# Nanobody variants against a GYD domain-containing protein

The target was a GYD domain-containing protein from Alphaproteobacteria.

Target sequence: MYATSADWSFDSKPDFPDLDNFIANLKAAGAINWHYVMTSETTARTMIVWPDKETAHKALSMVRDDAEATTAQKITSTCEGEIVAGF

Starting nanobody, numbered sequentially along the chain: QLQLVESGGGLVQAGGSMRLSCAASGTDPIFEMGWHRQAPGKQRELVAKIGWLGSYYDDSVKGRFTISRDNTKNTVYLQMNSLKVEDTAVYYCAAILLGNSDYYYWGQGTQVTVSS

Here is the predicted structure of the unmutated complex.
Amino acid sequence: MYATSADWSFDSKPDFPDLDNFIANLKAAGAINWHYVMTSETTARTMIVWPDKETAHKALSMVRDDAEATTAQKITSTCEGEIVAGF
Amino acid sequence: QLQLVESGGGLVQAGGSMRLSCAASGTDPIFEMGWHRQAPGKQRELVAKIGWLGSYYDDSVKGRFTISRDNTKNTVYLQMNSLKVEDTAVYYCAAILLGNSDYYYWGQGTQVTVSS
Repeated sequence: MYATSADWSFDSKPDFPDLDNFIANLKAAGAINWHYVMTSETTARTMIVWPDKETAHKALSMVRDDAEATTAQKITSTCEGEIVAGF
Repeated sequence: QLQLVESGGGLVQAGGSMRLSCAASGTDPIFEMGWHRQAPGKQRELVAKIGWLGSYYDDSVKGRFTISRDNTKNTVYLQMNSLKVEDTAVYYCAAILLGNSDYYYWGQGTQVTVSS
């Protein structure tokens, strides 16, 4: 399994008017889970588990570009890698 | 293959409203759907689009047009309110599949005519 993460900054907590739609599409694209974590009042971290790197890379850049273009968030860092231990 | 079928165009008076629909058929995941328009003698221009997280509108239609999606039907709608004569154009549905942002699928277009 493969994990991807991004850190985000914003002026105020972003509005996600169609979050259920986003989650359904992300699952259909192969994501195993997705978490949006408020790390401060002006920052967040997203974490996604995928079955493999190929599945992640098919979706990830388009999703990140869409989020920066359509929400009031900017990516400040990213991280990804193979999951070698977990449940 | 993705096929796009538009409906809902026609003739409407200025100040009126009209709703366009675009149904997508195919098995591949759609990342983005939207509407472009082409007025006589002009280039095709983006009107509105909806992705997974949000929507975008051209400045000329903000506050008047609303794009929405029915996830269960792979259908996108364009609600057009407060229509102006300059909104007269052929409206085209467009879509991008997941993993191929360089290729647009297009419908055949539907005429919208706004009379004064």

All structures described here, and all gains, losses and ties in binding, were computed rather than measured.

## Round 1: F31S

With F31S applied in CDR1, predicted binding to the target was reduced. The change traded an aromatic ring for a small polar side chain. Neither the starting nanobody nor the variant could be placed reliably on the target, so no contact explained the loss. The starting nanobody remained the parent sequence.

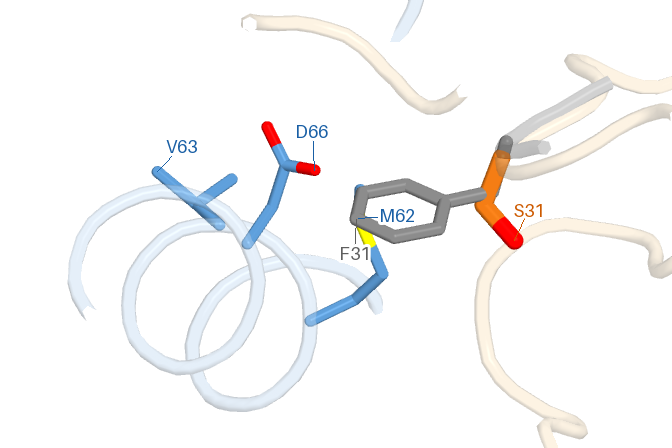
F31S is shown with target M62, V63 and D66, with the old side chain in gray, the new one in orange and target residues in blue. Each close-up shows one of several predicted models, with close polar atoms joined by dashes; a bond that most other predictions lack is treated as absent in the text.

## Round 2: G99D

In simulations of the complex, the G99D variant was predicted to bind less favorably than the parent sequence. Aspartate added a negative charge to CDR3 and allowed less backbone freedom than glycine. Either might have mattered, but the binding geometry was uncertain both before and after. G99 was kept.

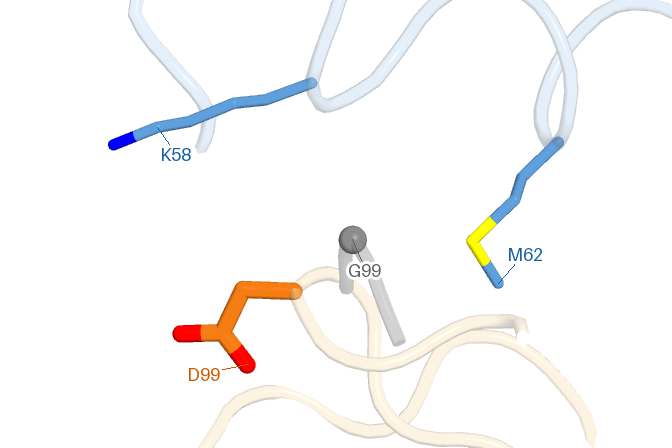
G99D is shown with target K58 and M62.

## Round 3: F31I

Predicted binding with F31I held at about the same level. There was still no dependable pose to inspect, although the contrast with serine suggested that this CDR1 position benefited from a sizable hydrophobic side chain. The change was not carried forward.

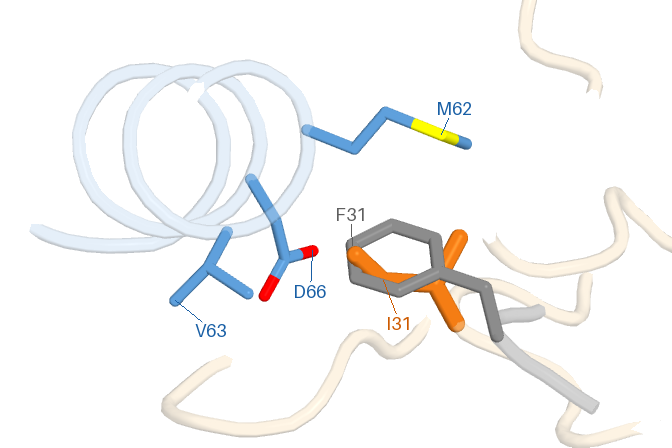
F31I appears with target M62, V63 and D66.

## Round 4: L53D

L53D, in CDR2, weakened computed affinity for the target. Replacing leucine with a carboxylate may have removed useful nonpolar surface, but neither model was certain enough to tie the loss to a contact. The parent sequence retained L53.

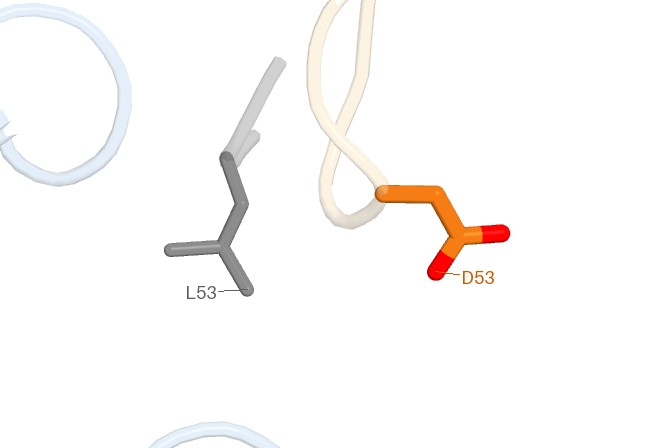
L53D is shown with the old binder laid onto the new pose and no target residue close enough to draw.

## Round 5: L53F

For the L53F variant, predicted affinity stayed about level with the parent sequence. This variant did adopt a credible pose, with F53 against target F22, V63, D66, A67 and T71. That largely nonpolar patch offered a possible reason why phenylalanine had been tolerated and aspartate had not. The clearer pose brought no advantage in ranking, and leucine stayed.

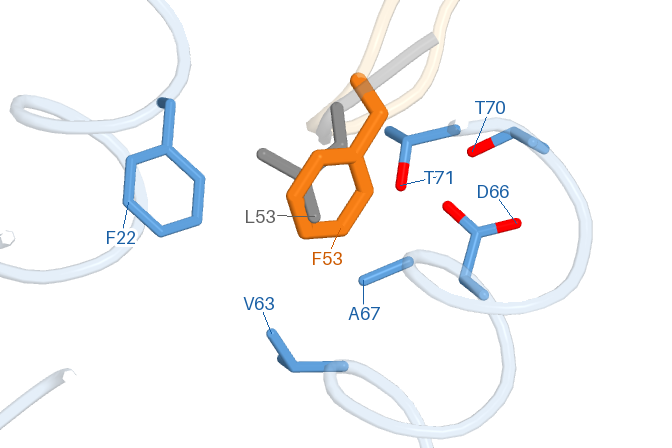
L53F is shown among target F22, V63, D66, A67, T70 and T71.

## Round 6: P29L

The binder was modified through P29L, and its predicted affinity rose sharply. Whereas the proline version had no reliable placement, the variant had a defined pose in which binder L29, in CDR1, rested on the target's helical A28 and A29.

Alanines leave a fairly flat, nonpolar surface that leucine can cover. Removing proline also frees the backbone and restores its amide hydrogen, so the gain could have come from packing, loop shape or both. The P29L variant became the parent sequence.

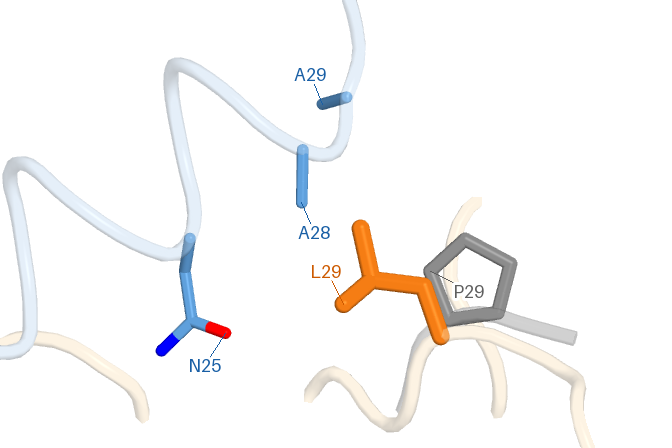
P29L appears with target N25, A28 and A29.

## Round 7: L98M

With L98M applied in CDR3, binding was predicted to be reduced. L98 had touched target A29 and A59, two residues far apart in sequence. Methionine kept A59 and reached M62 but gave up target A29. The branched leucine probably spanned the two alanines better than a flexible, unbranched chain did, and it was retained.

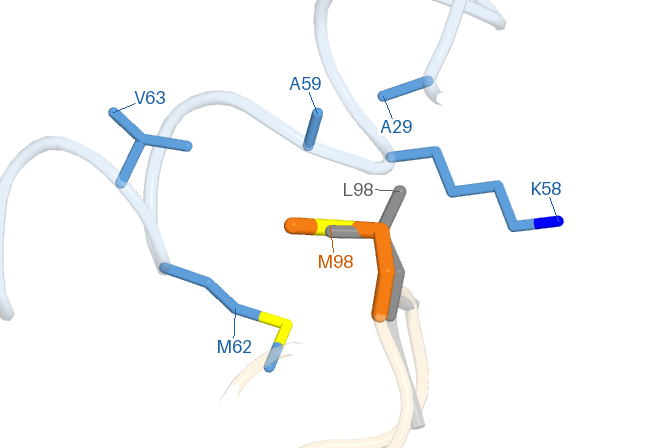
L98M is shown with target A29, K58, A59, M62 and V63.

## Round 8: G51R

In the modelled complex, the G51R variant was predicted to bind more favorably than the parent sequence. G51, in CDR2, had made no consistent contact, whereas arginine lay against target D66. Next to it, the binder's W52 gained a backbone hydrogen bond to D66, and its L53 exchanged target T71 for T70.

A positive side chain plausibly suited the acidic D66, although the modelled contact was packing rather than a salt bridge. The adjustment of the neighboring residues may also have contributed. G51R joined P29L in the parent sequence.

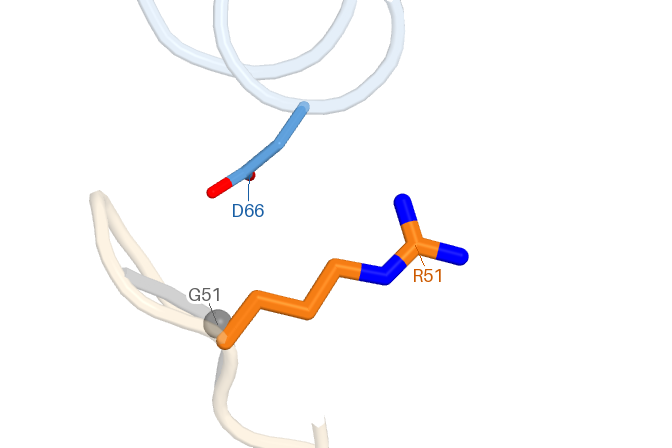
G51R is shown beside target D66.

## Round 9: L98R

Computed binding with L98R worsened greatly. Leucine had sat on target A29 and A59, and with arginine the complex could no longer be modelled with confidence. Alanine side chains offer nothing to compensate a buried charge, so a long cationic residue was probably a poor match here. The change was dropped.

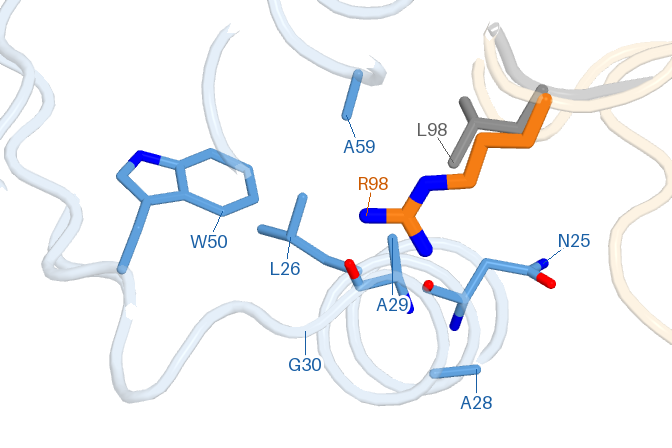
The L98R variant is laid onto the earlier design's pose, with target residues including N25, L26, A29, W50 and A59.

## Round 10: L53F

L53F, now made alongside P29L and G51R, weakened predicted affinity. L53 had contacted target F22, D66, A67 and T70 and formed a backbone hydrogen bond to D66. Phenylalanine preserved all of this and added target F16, so the contacts did not explain the decline. A change that had been neutral in the starting nanobody was unfavorable in this background, and L53 stayed.

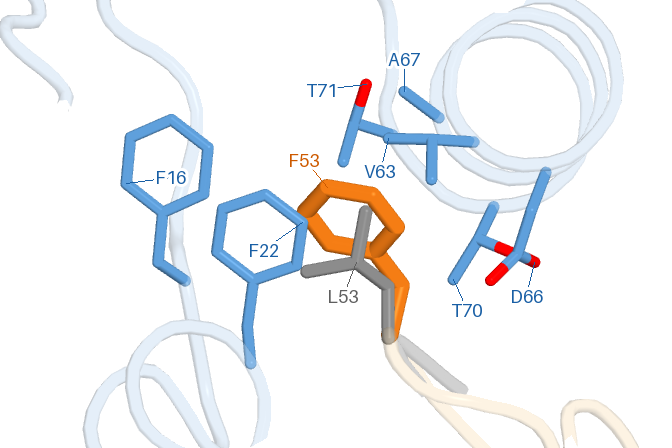
L53F appears among target F16, F22, V63, D66, A67, T70 and T71.

## Round 11: G54D

For the G54D variant, modelled affinity fell far below that of the parent sequence. G54, in CDR2, had only grazed target D66 and T70. Aspartate leaned on target P17 and T70, while the binder lost the W52 backbone hydrogen bond to D66 and the L53 contact with T70.

The added side chain may have displaced the loop, and a negative charge near target D18 and D66 could have made matters worse. The parent sequence was unchanged.

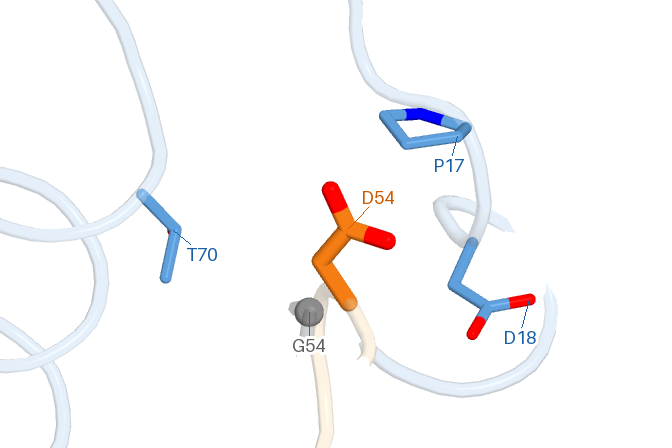
G54D is shown with target P17, D18 and T70.

## Round 12: G54T

The binder was altered by G54T, and its computed affinity fell. In place of glycine's glancing contacts, threonine packed against target D66 and T70 and hydrogen-bonded to D66 through both backbone and side chain. Binder L53, however, again lost target T70. The new bonds apparently did not repay the cost of fitting a side chain into this part of the loop, and glycine was kept.

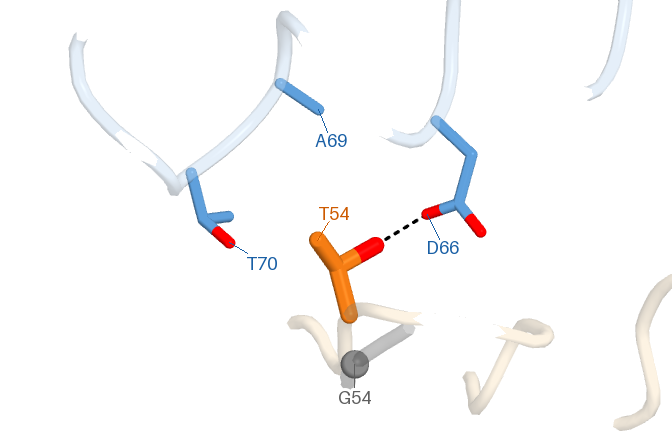
G54T appears with target D66, A69 and T70.

## Round 13: G54F

With G54F applied, expected binding was reduced. Phenylalanine engaged the target more fully than glycine had, covering target A69 and T70 and making backbone hydrogen bonds to D66 and T70. Elsewhere, binder F31 lost target V63, and the binder's framework residue R69 lost its hydrogen bond to target N21.

Acidic, polar and aromatic replacements had each added local contacts while costing others. This suggested that glycine's small size or backbone freedom helped the rest of the interface fit, and G54 remained.

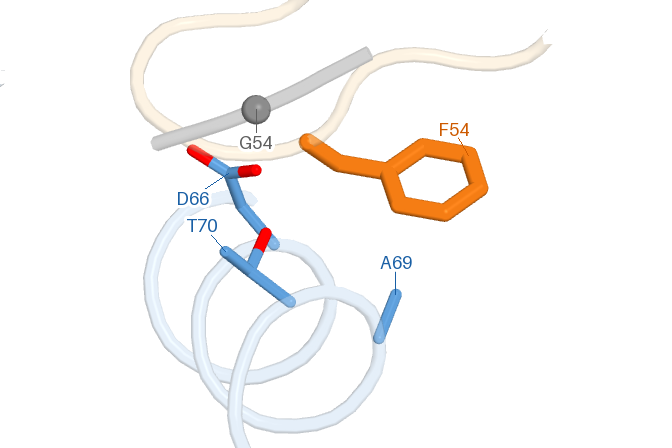
G54F is shown beside target D66, A69 and T70.

## Round 14: R51Y

In simulations, the R51Y variant was predicted to bind less favorably than the parent sequence. Tyrosine lay against target D66 as arginine had, and binder G54 gained a backbone hydrogen bond to that residue. However, the binder lost both L53 packing on D66 and the R69 bond to target N21.

Arginine had now outranked glycine and tyrosine, consistent with a benefit from positive charge near D66, though shape could also have mattered. R51 was retained.

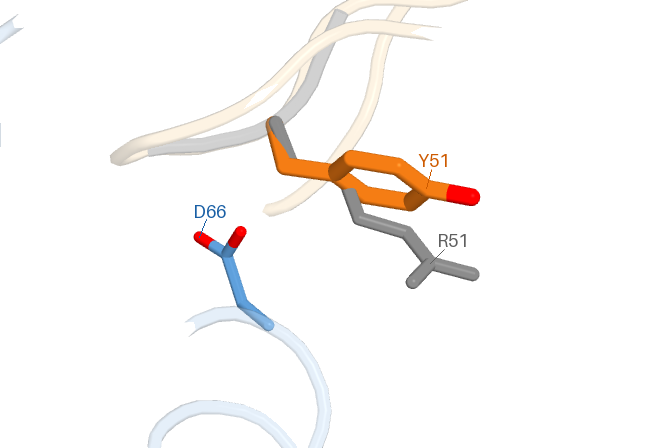
R51Y appears next to target D66.

## Round 15: Y103P

Predicted binding with Y103P worsened. Neither residue at this CDR3 position touched the target consistently, but nearby binder S101 lost its contact with target M62. The effect was probably indirect, with proline's constrained backbone or the missing aromatic ring altering how the loop was held. The change was discarded.

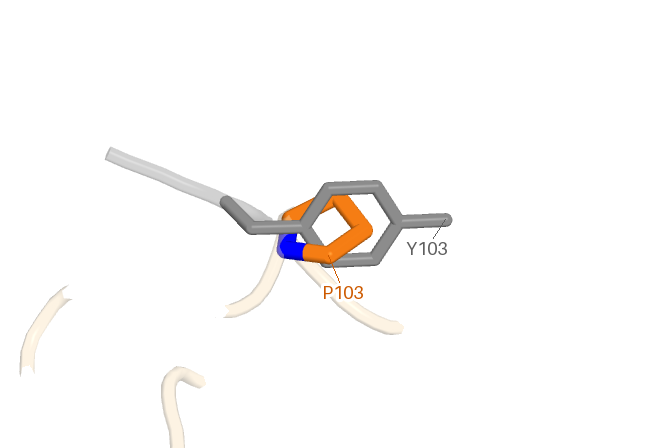
Y103P is shown with no target residue near enough to draw.

## Round 16: L98Q

L98Q weakened modelled affinity for the target. Glutamine kept leucine's contacts with target A29 and A59, added packing on K58 and hydrogen-bonded to the K58 backbone. Meanwhile, binder F31 lost target V63.

Burying an amide means stripping water from it, and the new bond may not have covered that cost. Leucine stayed, having outranked flexible, charged and polar alternatives on this nonpolar patch.

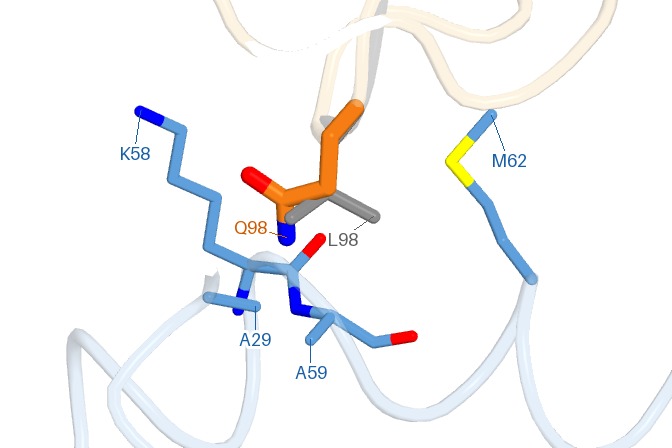
L98Q is shown with target A29, K58, A59 and M62.

## Round 17: F31V

For the F31V variant, predicted affinity fell steeply relative to the parent sequence. F31 had stretched across M62, V63 and D66 on a target helix, whereas valine reached only M62. The binder also lost the contacts of L53 with D66 and S101 with M62, along with the R69 hydrogen bond to N21. New contacts from binder L53 to target F16 and from binder L98 to target K58 did not compensate.

Valine was probably too small to fill the site. That reading fitted the earlier loss with serine and the tie with the larger isoleucine, although both came from the starting background. F31 was kept.

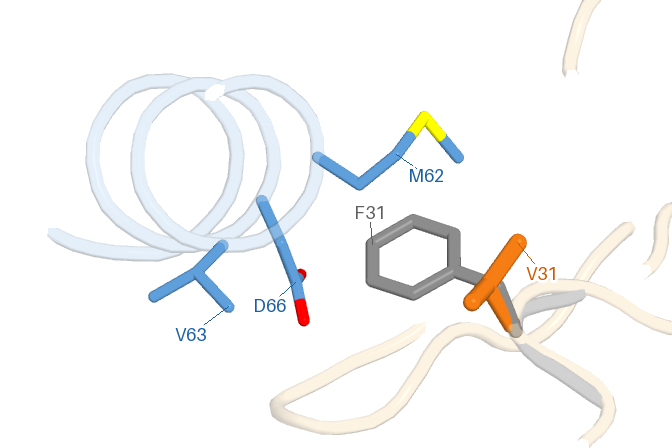
F31V appears with target M62, V63 and D66.

## Round 18: W52Y

The binder was modified through W52Y in CDR2, and its computed affinity fell. Tryptophan had nestled against target F22, N25, L26 and V63, with backbone hydrogen bonds to N21 and D66. Tyrosine exchanged target L26 for A29 and bonded to N25 in place of N21.

The shift spread along the binder: L53 traded target D66 for P17, G54 gained a backbone bond to D66, L98 reached K58, and R69 lost its bond to N21. The larger indole ring presumably filled this mostly hydrophobic site better, and W52 stayed.

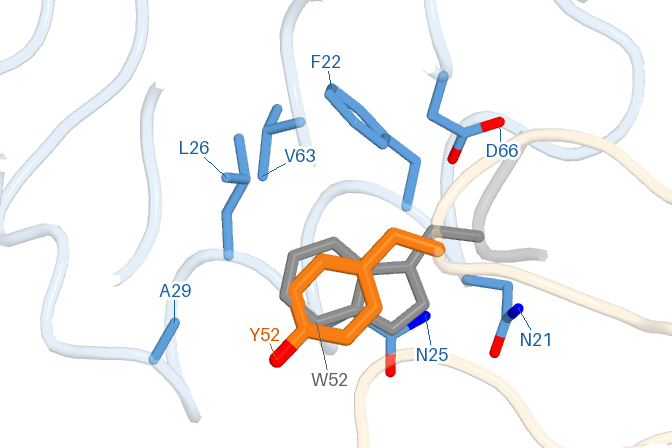
W52Y is shown among target N21, F22, N25, L26, A29, V63 and D66.

## The final design: P29L and G51R

The best design carried P29L and G51R and ranked far above the starting nanobody in predicted binding. Its interface was modelled with moderate confidence.

Final sequence: QLQLVESGGGLVQAGGSMRLSCAASGTDLIFEMGWHRQAPGKQRELVAKIRWLGSYYDDSVKGRFTISRDNTKNTVYLQMNSLKVEDTAVYYCAAILLGNSDYYYWGQGTQVTVSS

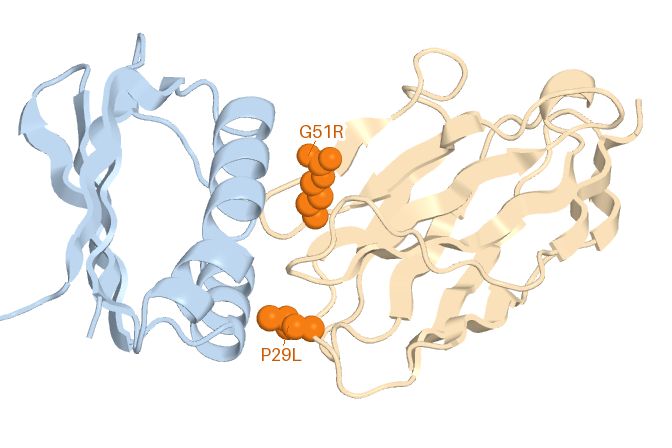
The whole final complex is shown with the target in pale blue, the binder in pale orange and the side chains that differ from the start as orange spheres.

## What the predictions favored

The predictions favored hydrophobic side chains fitted to the target's helices. In CDR1, that meant leucine at position 29 over target A28 and A29, and a large side chain such as phenylalanine at 31 across M62, V63 and D66. In CDR3, it meant leucine at 98 between target A29 and A59.

In CDR2, the models preferred arginine at 51 beside target D66, followed by tryptophan at 52 and leucine at 53, which both covered target F22 and made backbone hydrogen bonds to D66. Glycine at 54 and tyrosine at 103 appeared to support the interface indirectly. Binder R69 and S101 also contacted the target, at N21 and M62 respectively, but neither was varied.

The predictions disfavored aspartate at 53, 54 or 99, charged or polar residues at 98, small side chains at 31, a smaller ring at 52, proline at 29 or 103, and every side chain tried at 54. Extra contacts at a changed residue were a poor guide on their own, since they often came with losses elsewhere in the interface.